An aspartate in a loop near the end of the target chain marked one edge of the site. In the starting model, a nanobody reached from this acidic residue across a neighbouring patch of leucine-rich strands. The target was a bacterial SIS domain-containing protein, possibly just one domain of it. All structures and binding outcomes here were estimated by computation, and none was measured.

Target: QQLMVIGRGAGFAIAQEAALKLKETSAIQAEAFSSAEVRHGPMALIGDNYPLLVFAPRGAEQAGLLSLAADMRQRGASVLLAAPDDITERDLTL

Starting nanobody: QVQLQESGGGLVQPGGSLRLSCAASGTTISSNLMGWYRQAPGKERELVASIFSNGYTLYAESVEGRFTISRDNVKNTLYLQMNSLKPEDTAMYYCRDQDTRSWGQGTQVTVSS

Predicted complex (target, then binder):
């Protein structure tokens, strides 16, 4: 089982902590990636129903993370978005 | 055309249990990220539980250990088993197919003595 956990800047630290916790408490392979790493590397691996968890806290990186989440959905990935309460497309509130 | 139909809501005492069902058509729930959301009066809709196609589940902290999301792929039906219910669980509960961004109509859960 695979789950990609994505963040950048402050959101990357959150993504790393979440990925570590998931590896420790479950039998799921969870890897933390920056949004830049995804766009420049493994994006070709992300296809239909690939599980993604994206952390997009307030800050300079938020717009790029929201854009990435939207792009991944366009590619067919299964995306959960964690973001502050003013982000209407969020699934989880940070 | 995706249709999601929730059922199983009702009035229950604190400490009680309910099982919500979401019958789906026009989509295959085993292939998609499915979830249960809830909305209490005056509050925004929040994710309660989700299940990815690979079977991985996530829960809101407030329900972890009390609620269990599951699915029956033959019946194409998503479930939420809610145990140890509390008054703060009172809300309209919605089924969501995250990949199609589709919502059900909701089923009311009221926990009150």
């Amino acid at each position: 089982q695979q789950l990609m956990v994505i963040g950048r800047g402050a959101g990357f630290a959150i993504a790393q902590e979440a990925a570590l916790k998931l590896k420790e408490t479950s039998a799921i392979q969870a890897e933390a990636f920056s949004s830049a790493e995804v766009r420049h590397g493994p994006m070709a691996l992300i296809g239909d129903n690939y599980p993604l968890l994206v952390f997009a806290p307030r800050g300079a990186e938020q717009a790029g993370l929201l854009s990435l989440a939207a792009d991944m959905r366009q590619r067919g990935a299964s995306v959960l978005l964690a973001a502050p309460d003013d982000i209407t497309e969020r699934d989880l509130t940070l | 055309q995706v249709q999601l139909q929730e059922s199983g809501g009702g009035l229950v005492q604190p400490g009680g249990s309910l099982r919500l069902s979401c019958a789906a058509s026009g989509t295959t729930i085993s292939s998609n990220l499915m979830g249960w959301y809830r909305q209490a009066p005056g509050k925004e809709r929040e994710l309660v539980a989700s299940i990815f196609s690979n079977g991985y589940t996530l829960y809101a902290e407030s329900v972890e250990g009390r609620f269990t999301i599951s699915r029956d792929n033959v019946k194409n039906t998503l479930y939420l088993q809610m145990n140890s219910l509390k008054p703060e669980d009172t809300a309209m509960y919605y089924c969501r197919d995250q990949d199609t961004r589709s919502w059900g109509q909701g089923t009311q859960v009221t926990v009150s003595s």

Residues are numbered sequentially along each chain, without an antibody numbering scheme. Every mutation was made in the nanobody, on the best design so far, called the parent.

## Round 1: Phe52

Phenylalanine 52, in CDR2, rested against the target's Leu3, Pro51, Ser78 and Leu80. Changing it to leucine gave poorer predicted binding, and no reliable pose emerged. Leucine probably covered this largely nonpolar patch less well than the flat ring.

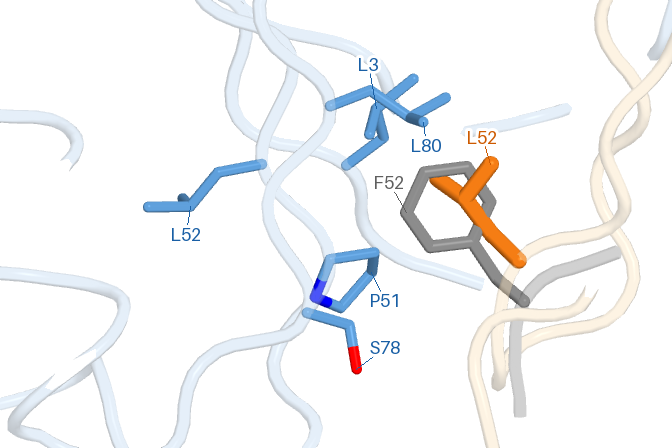
Phenylalanine 52 to leucine, with the old side chain gray, the new one orange, and target Leu3, Pro51, Leu52, Ser78 and Leu80 blue. Dashes in these pictures mark polar contacts in a single prediction; the text counts only contacts that most of the models share.

## Round 2: Asn32

Asparagine 32, in CDR1, only grazed the target's Asn49 and was changed to phenylalanine. Modelling placed the mutant below the parent. Its position on the target was uncertain, leaving the loss unexplained.

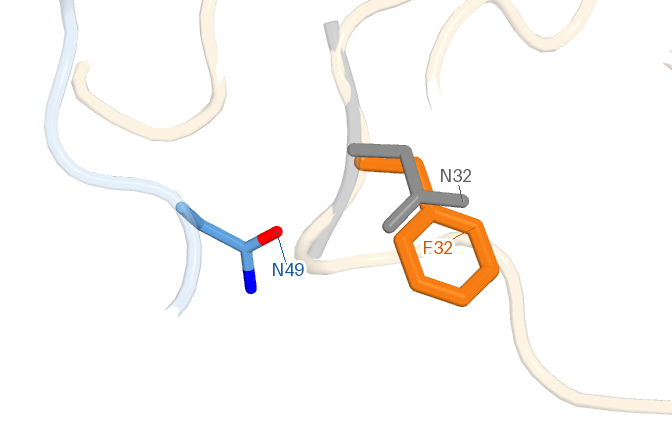
Asparagine 32 to phenylalanine, beside target Asn49.

## Round 3: Tyr56

Tyrosine 56 to arginine replaced a CDR2 ring lying against the target's Leu3, Leu22 and Ile28. The mutation was expected to weaken binding. No dependable pose was found, but a long, charged side chain plausibly suited these hydrocarbon neighbours poorly.

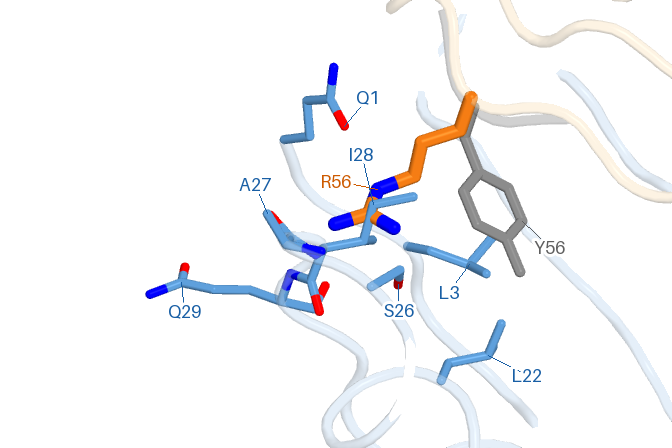
Tyrosine 56 to arginine, overlaid on the parent's pose near target Leu3, Leu22 and Ile28.

## Round 4: Ser31

Serine 31, whose backbone hydrogen-bonded to the target's Asn49, became leucine. The modelled hold stayed about as it was, and the parent was kept. The pose was unresolved, though a backbone contact need not depend on the side chain.

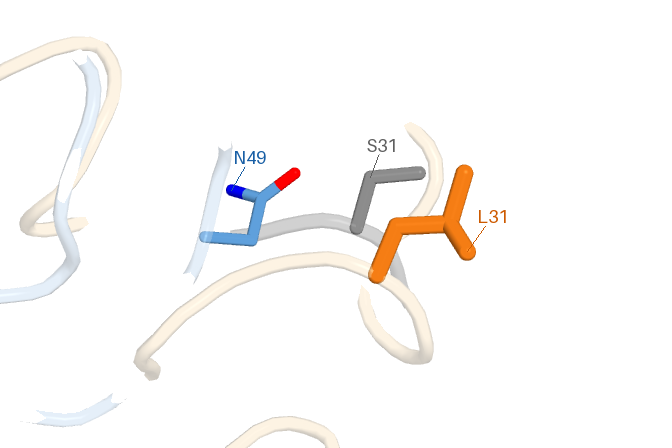
Serine 31 to leucine, beside target Asn49.

## Round 5: Tyr56

Tyrosine 56 to glycine removed the side chain that met the target's Leu3, Leu22 and Ile28. Predicted binding improved greatly, and this became the parent.

Gly56 merely brushed the target's Ser26 and Ile28, but the binder's Thr57 now hydrogen-bonded to Ser26 through both backbone and side chain. The binder's Asn54 rearranged its bonds to target Gln1 and lost one to Gln2. Tyrosine and arginine are both bulky, so glycine's small size or flexibility may have let the loop settle closer.

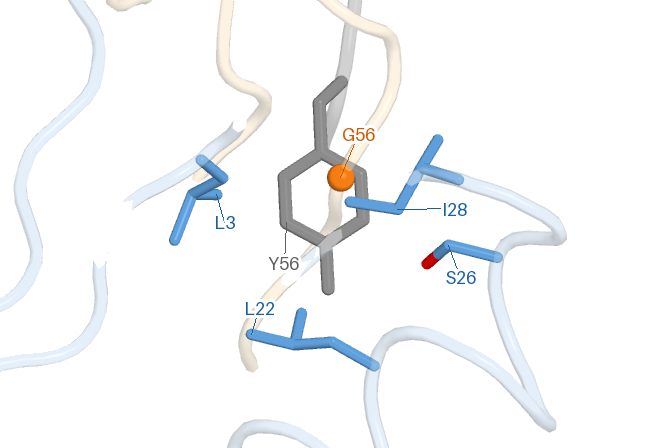
Tyrosine 56 to glycine, with target Leu3, Leu22, Ser26 and Ile28.

## Round 6: Leu33

Leucine 33, seated on the target's Ser78, Val79 and Leu80, was shortened to alanine. The mutant was computed to fall far below the parent and had no trustworthy pose. A methyl group was probably too small to cover this strand.

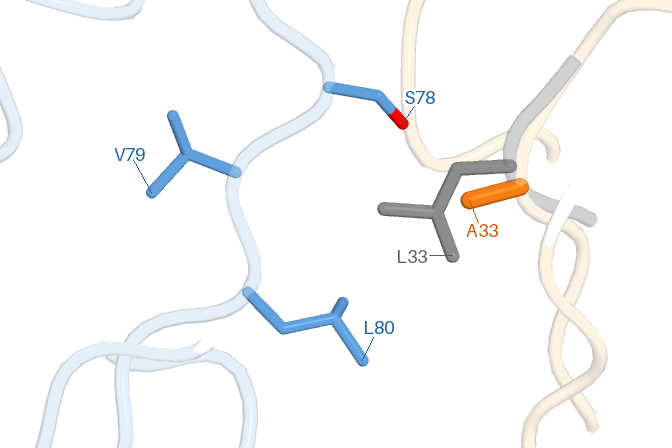
Leucine 33 to alanine, against target Ser78, Val79 and Leu80.

## Round 7: Ser53 and Gln98

Serine 53 to valine was paired with glutamine 98 to isoleucine. The serine had hydrogen-bonded to the target's Gln1, and the glutamine to its Asp91 and Val79 backbone. Together the mutations were predicted to tighten binding, and both were carried forward.

Val53 lightly touched target Asn49 and Ser78, while Ile98 packed against Asp91. That aspartate gained a salt bridge to the binder's Arg96 and a backbone hydrogen bond to its Tyr37, although some packing elsewhere was lost. Better charge pairing may have helped, but neither mutation could be credited alone.

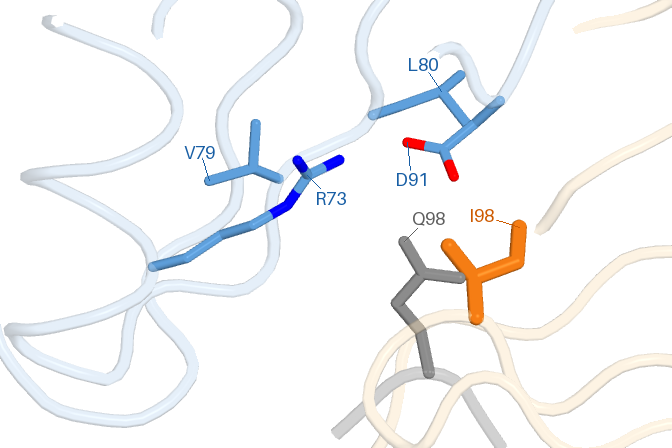
Glutamine 98 to isoleucine, with target Arg73, Val79, Leu80 and Asp91.

## Round 8: Arg96 and Arg101

Arginine 96 to tyrosine and arginine 101 to aspartate altered CDR3. Both arginines had formed salt bridges with the target's Asp91, and Arg101 also bonded to the target's Glu89 backbone and lay near its Arg73. The modelled hold became far looser, with no settled pose. Losing positive charge beside an acidic loop was a likely cause, though the two effects were inseparable.

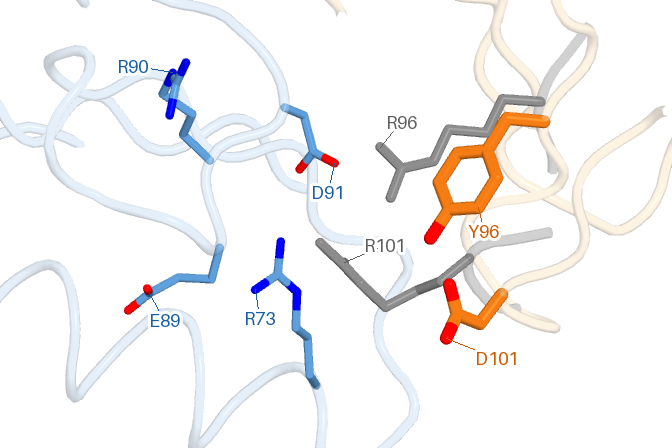
Arginine 96 to tyrosine and arginine 101 to aspartate, near target Arg73, Glu89, Arg90 and Asp91.

## Round 9: Ile98

Isoleucine 98, which leaned on the target's Asp91, became phenylalanine. Predicted binding was much poorer, and the mutant could not be placed reliably. The ring may have been too large for this space.

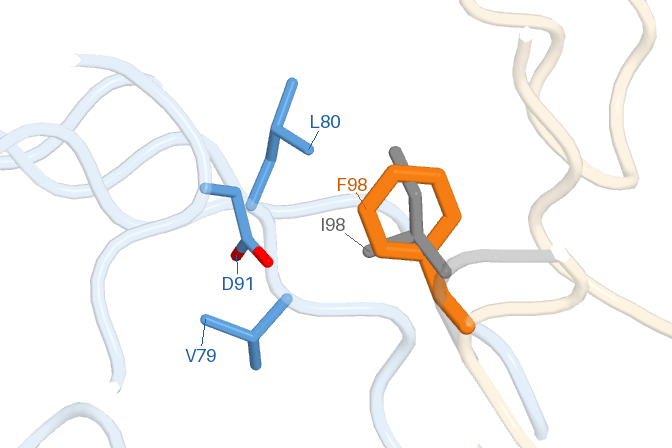
Isoleucine 98 to phenylalanine, with target Val79, Leu80 and Asp91.

## Round 10: Val53 and Ile98

Valine 53 to isoleucine enlarged a residue skimming the target's Asn49 and Ser78, while isoleucine 98 to valine trimmed one touching its Asp91. Modelling put the pair far below the parent.

Ile53 now met target Gln1, Val98 met Leu80 instead of Asp91, and the binder's hydrogen bonds to Asp91 were rearranged. These shifts hinted at a closely sized fit without showing which mutation was responsible.

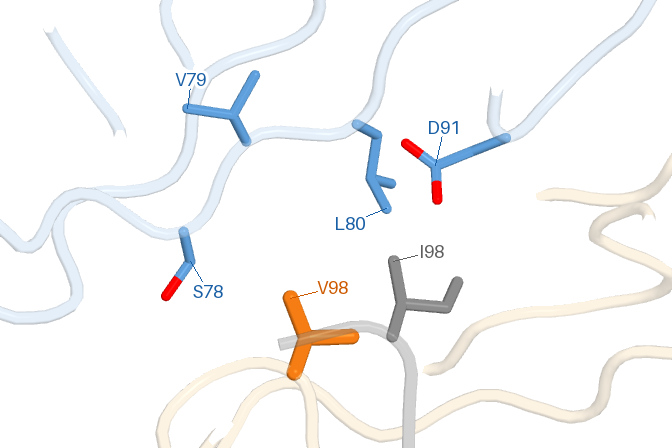
Isoleucine 98 to valine, with target Ser78, Val79, Leu80 and Asp91.

## Round 11: Asp99

Aspartate 99, which hydrogen-bonded to and lay against the target's Ser78, became serine. This was expected to weaken binding. Ser99 made no lasting contact, suggesting that it was too short to replace the carboxylate.

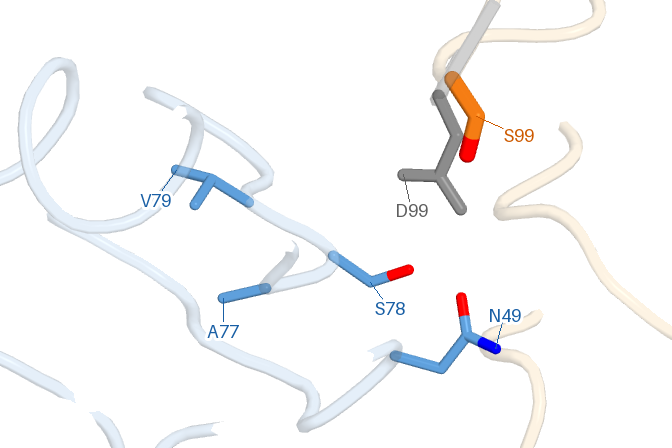
Aspartate 99 to serine, near target Asn49, Ala77, Ser78 and Val79.

## Round 12: Thr57

Threonine 57 to serine removed a methyl group from the residue hydrogen-bonded to the target's Ser26. The predicted hold tightened, and the mutant became the parent.

Ser57 kept only the backbone bond. Elsewhere, the binder's Ser31 regained its bond to target Asn49, and Phe52 its packing on target Leu52. The smaller residue may have eased the seating of the whole binding face.

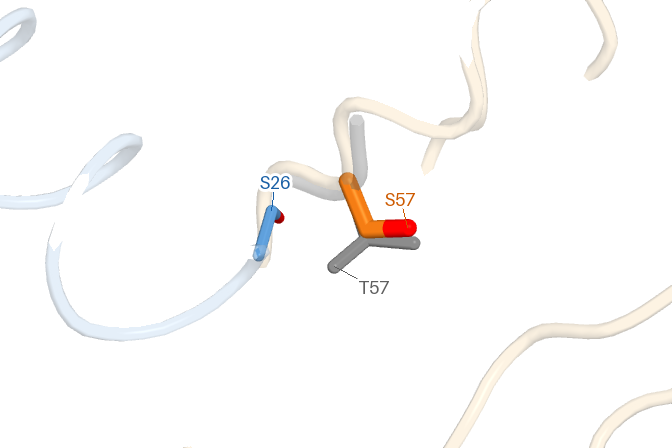
Threonine 57 to serine, beside target Ser26.

## Round 13: Ser31

Serine 31, again bonded through its backbone to the target's Asn49, became asparagine. Predicted binding was essentially unaffected, and serine stayed. Asn31 made the same bond, which, with the leucine result, suggested that this side chain mattered little.

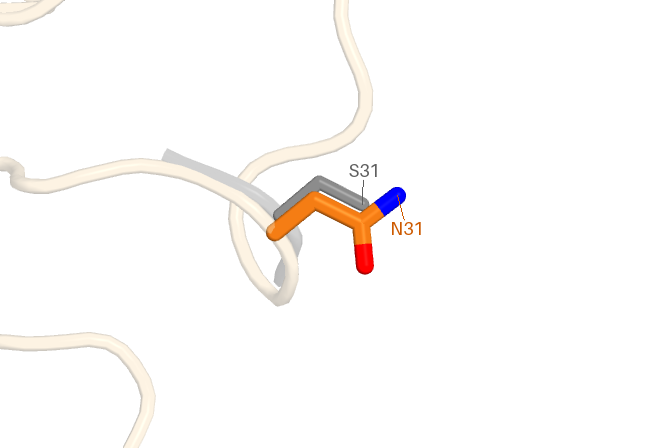
Serine 31 to asparagine, with no target residue near enough to be drawn.

## Round 14: Phe52 and Asn54

Phenylalanine 52 to tryptophan accompanied asparagine 54 to lysine. The phenylalanine had covered the target's Leu3, Pro51, Leu52 and Leu80, while the asparagine touched its Gln1 and Pro51 and bonded to the Gln1 backbone. The computed result fell below the parent.

Trp52 kept much of the packing and bonded to the target's Ser78 backbone, while Lys54 turned to target Asp48 and Asn49. However, the binder's Ser57 lost target Ser26, and its Glu64 lost a salt bridge to target Lys21. Either larger residue could have displaced the loop.

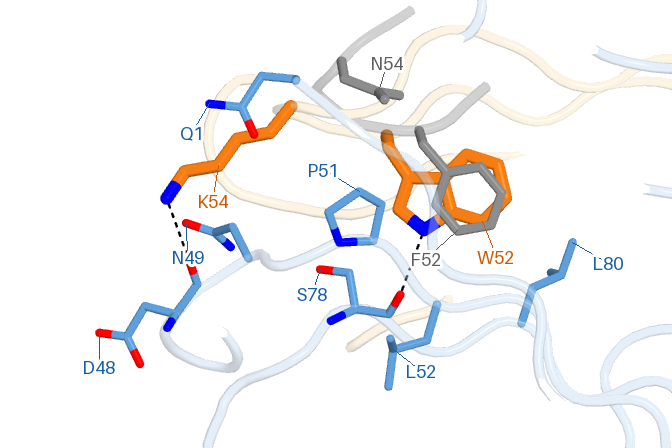
Phenylalanine 52 to tryptophan and asparagine 54 to lysine, with target Gln1, Asp48, Asn49, Pro51, Ser78 and Leu80.

## Round 15: Asp99

Aspartate 99 to serine was tried on the newer parent, where the aspartate still bonded to the target's Ser78. Binding was expected to be far weaker. Ser99 scarcely reached Ser78, and the binder also lost the contacts of Leu33 with that residue and of Ser31 with target Asn49. The aspartate perhaps steadied neighbouring CDR1 as well.

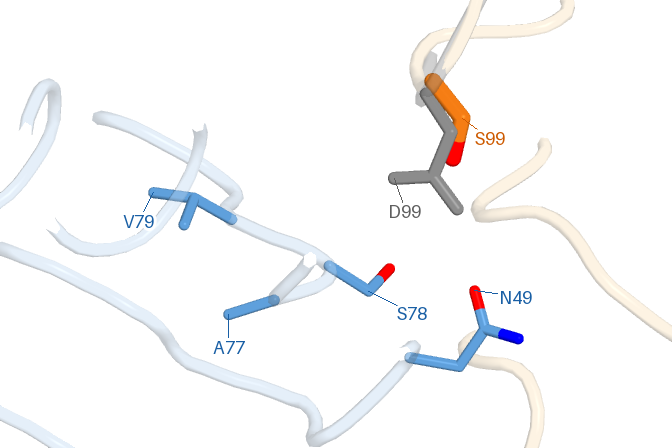
Aspartate 99 to serine, with target Asn49, Ala77, Ser78 and Val79.

## Round 16: Asn54 and Leu58

Asparagine 54 to glycine was combined with leucine 58 to aspartate. The asparagine had engaged the target's Gln1 and Pro51, and the leucine its Leu53. The modelled hold loosened greatly, and no credible pose remained. Losing the amide, putting a charge against a leucine, or both could have been responsible.

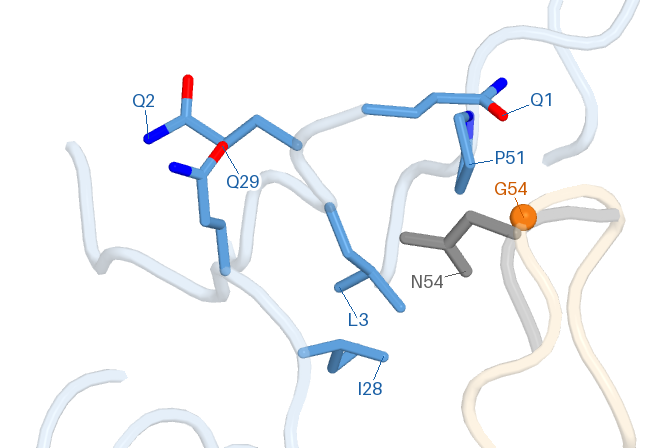
Asparagine 54 to glycine, overlaid on the parent's pose near target Gln1, Gln2, Leu3 and Pro51.

## Round 17: Arg101

Arginine 101, lying near the target's like-charged Arg73, became glutamate. Predicted binding was much poorer. Glu101 found no stable partner, and the binder's Tyr37 lost its contacts with target Asp91. As with aspartate at this position, the nearby target acids Glu89 and Asp91 may have outweighed any attraction to Arg73.

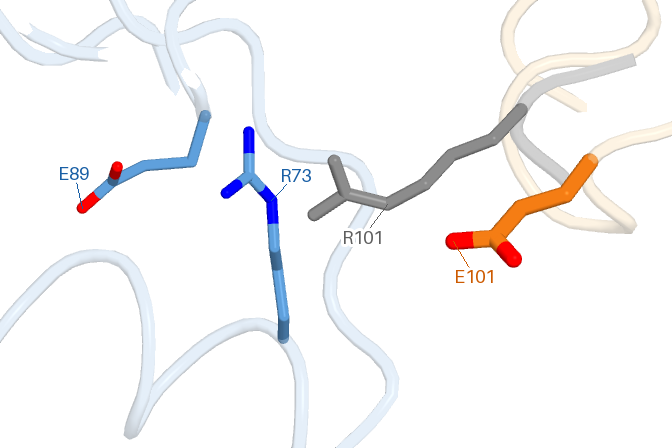
Arginine 101 to glutamate, near target Arg73 and Glu89.

## Round 18: Leu33

Leucine 33, resting on the target's Ser78 and Leu80, became asparagine. Modelling placed it below the parent. Asn33 only brushed the strand, while the binder's Leu47 and Phe52 lost packing on target Leu80 and Leu52, respectively. Together with alanine, this suggested a need for both bulk and nonpolar character.

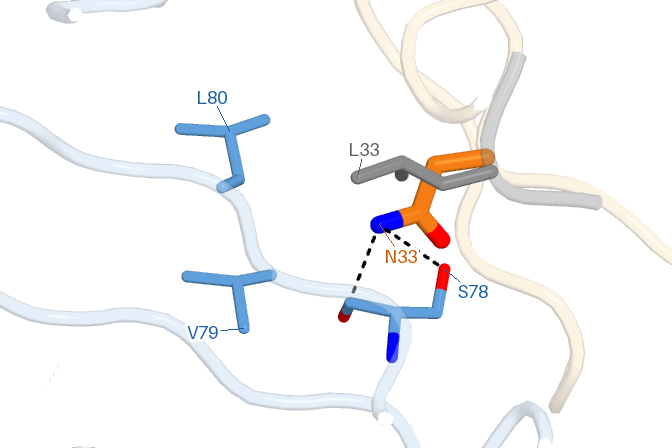
Leucine 33 to asparagine, against target Ser78, Val79 and Leu80.

## What the target asked of a binder

The best design came from round 12 and carried tyrosine 56 to glycine, serine 53 to valine, glutamine 98 to isoleucine and threonine 57 to serine. It was predicted to bind far better than the start, although its modelled interface was only moderately certain.

Final nanobody: QVQLQESGGGLVQPGGSLRLSCAASGTTISSNLMGWYRQAPGKERELVASIFVNGGSLYAESVEGRFTISRDNVKNTLYLQMNSLKPEDTAMYYCRDIDTRSWGQGTQVTVSS

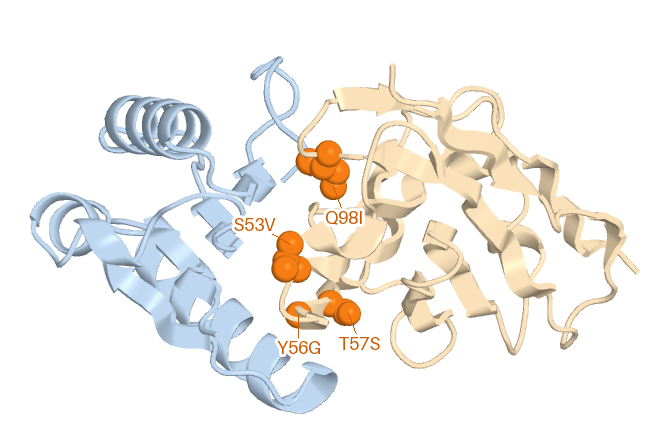
The final complex, with the target pale blue, the binder pale orange and the side chains that differ from the start as orange spheres.

The predictions favored a nonpolar centre, with the binder's Leu33, Phe52 and Ile98 gathered around target Leu80, supported by Leu47 and Leu58. Around it they favored Asp99 bonding to target Ser78 and arginines at 96 and 101 near the loop bearing target Asp91. In CDR2, they preferred glycine at 56 and serine at 57, whose backbone met target Ser26. Binder position 31 tolerated both substitutions tried.

The models argued against a small or polar residue at binder position 33, leucine at 52, bulk at 56, phenylalanine at 32 or 98, serine at 99 and an acid at 101. Support for the binder's Val53, Asn54, Leu58 and Arg96 was less direct, since each was changed only alongside another residue.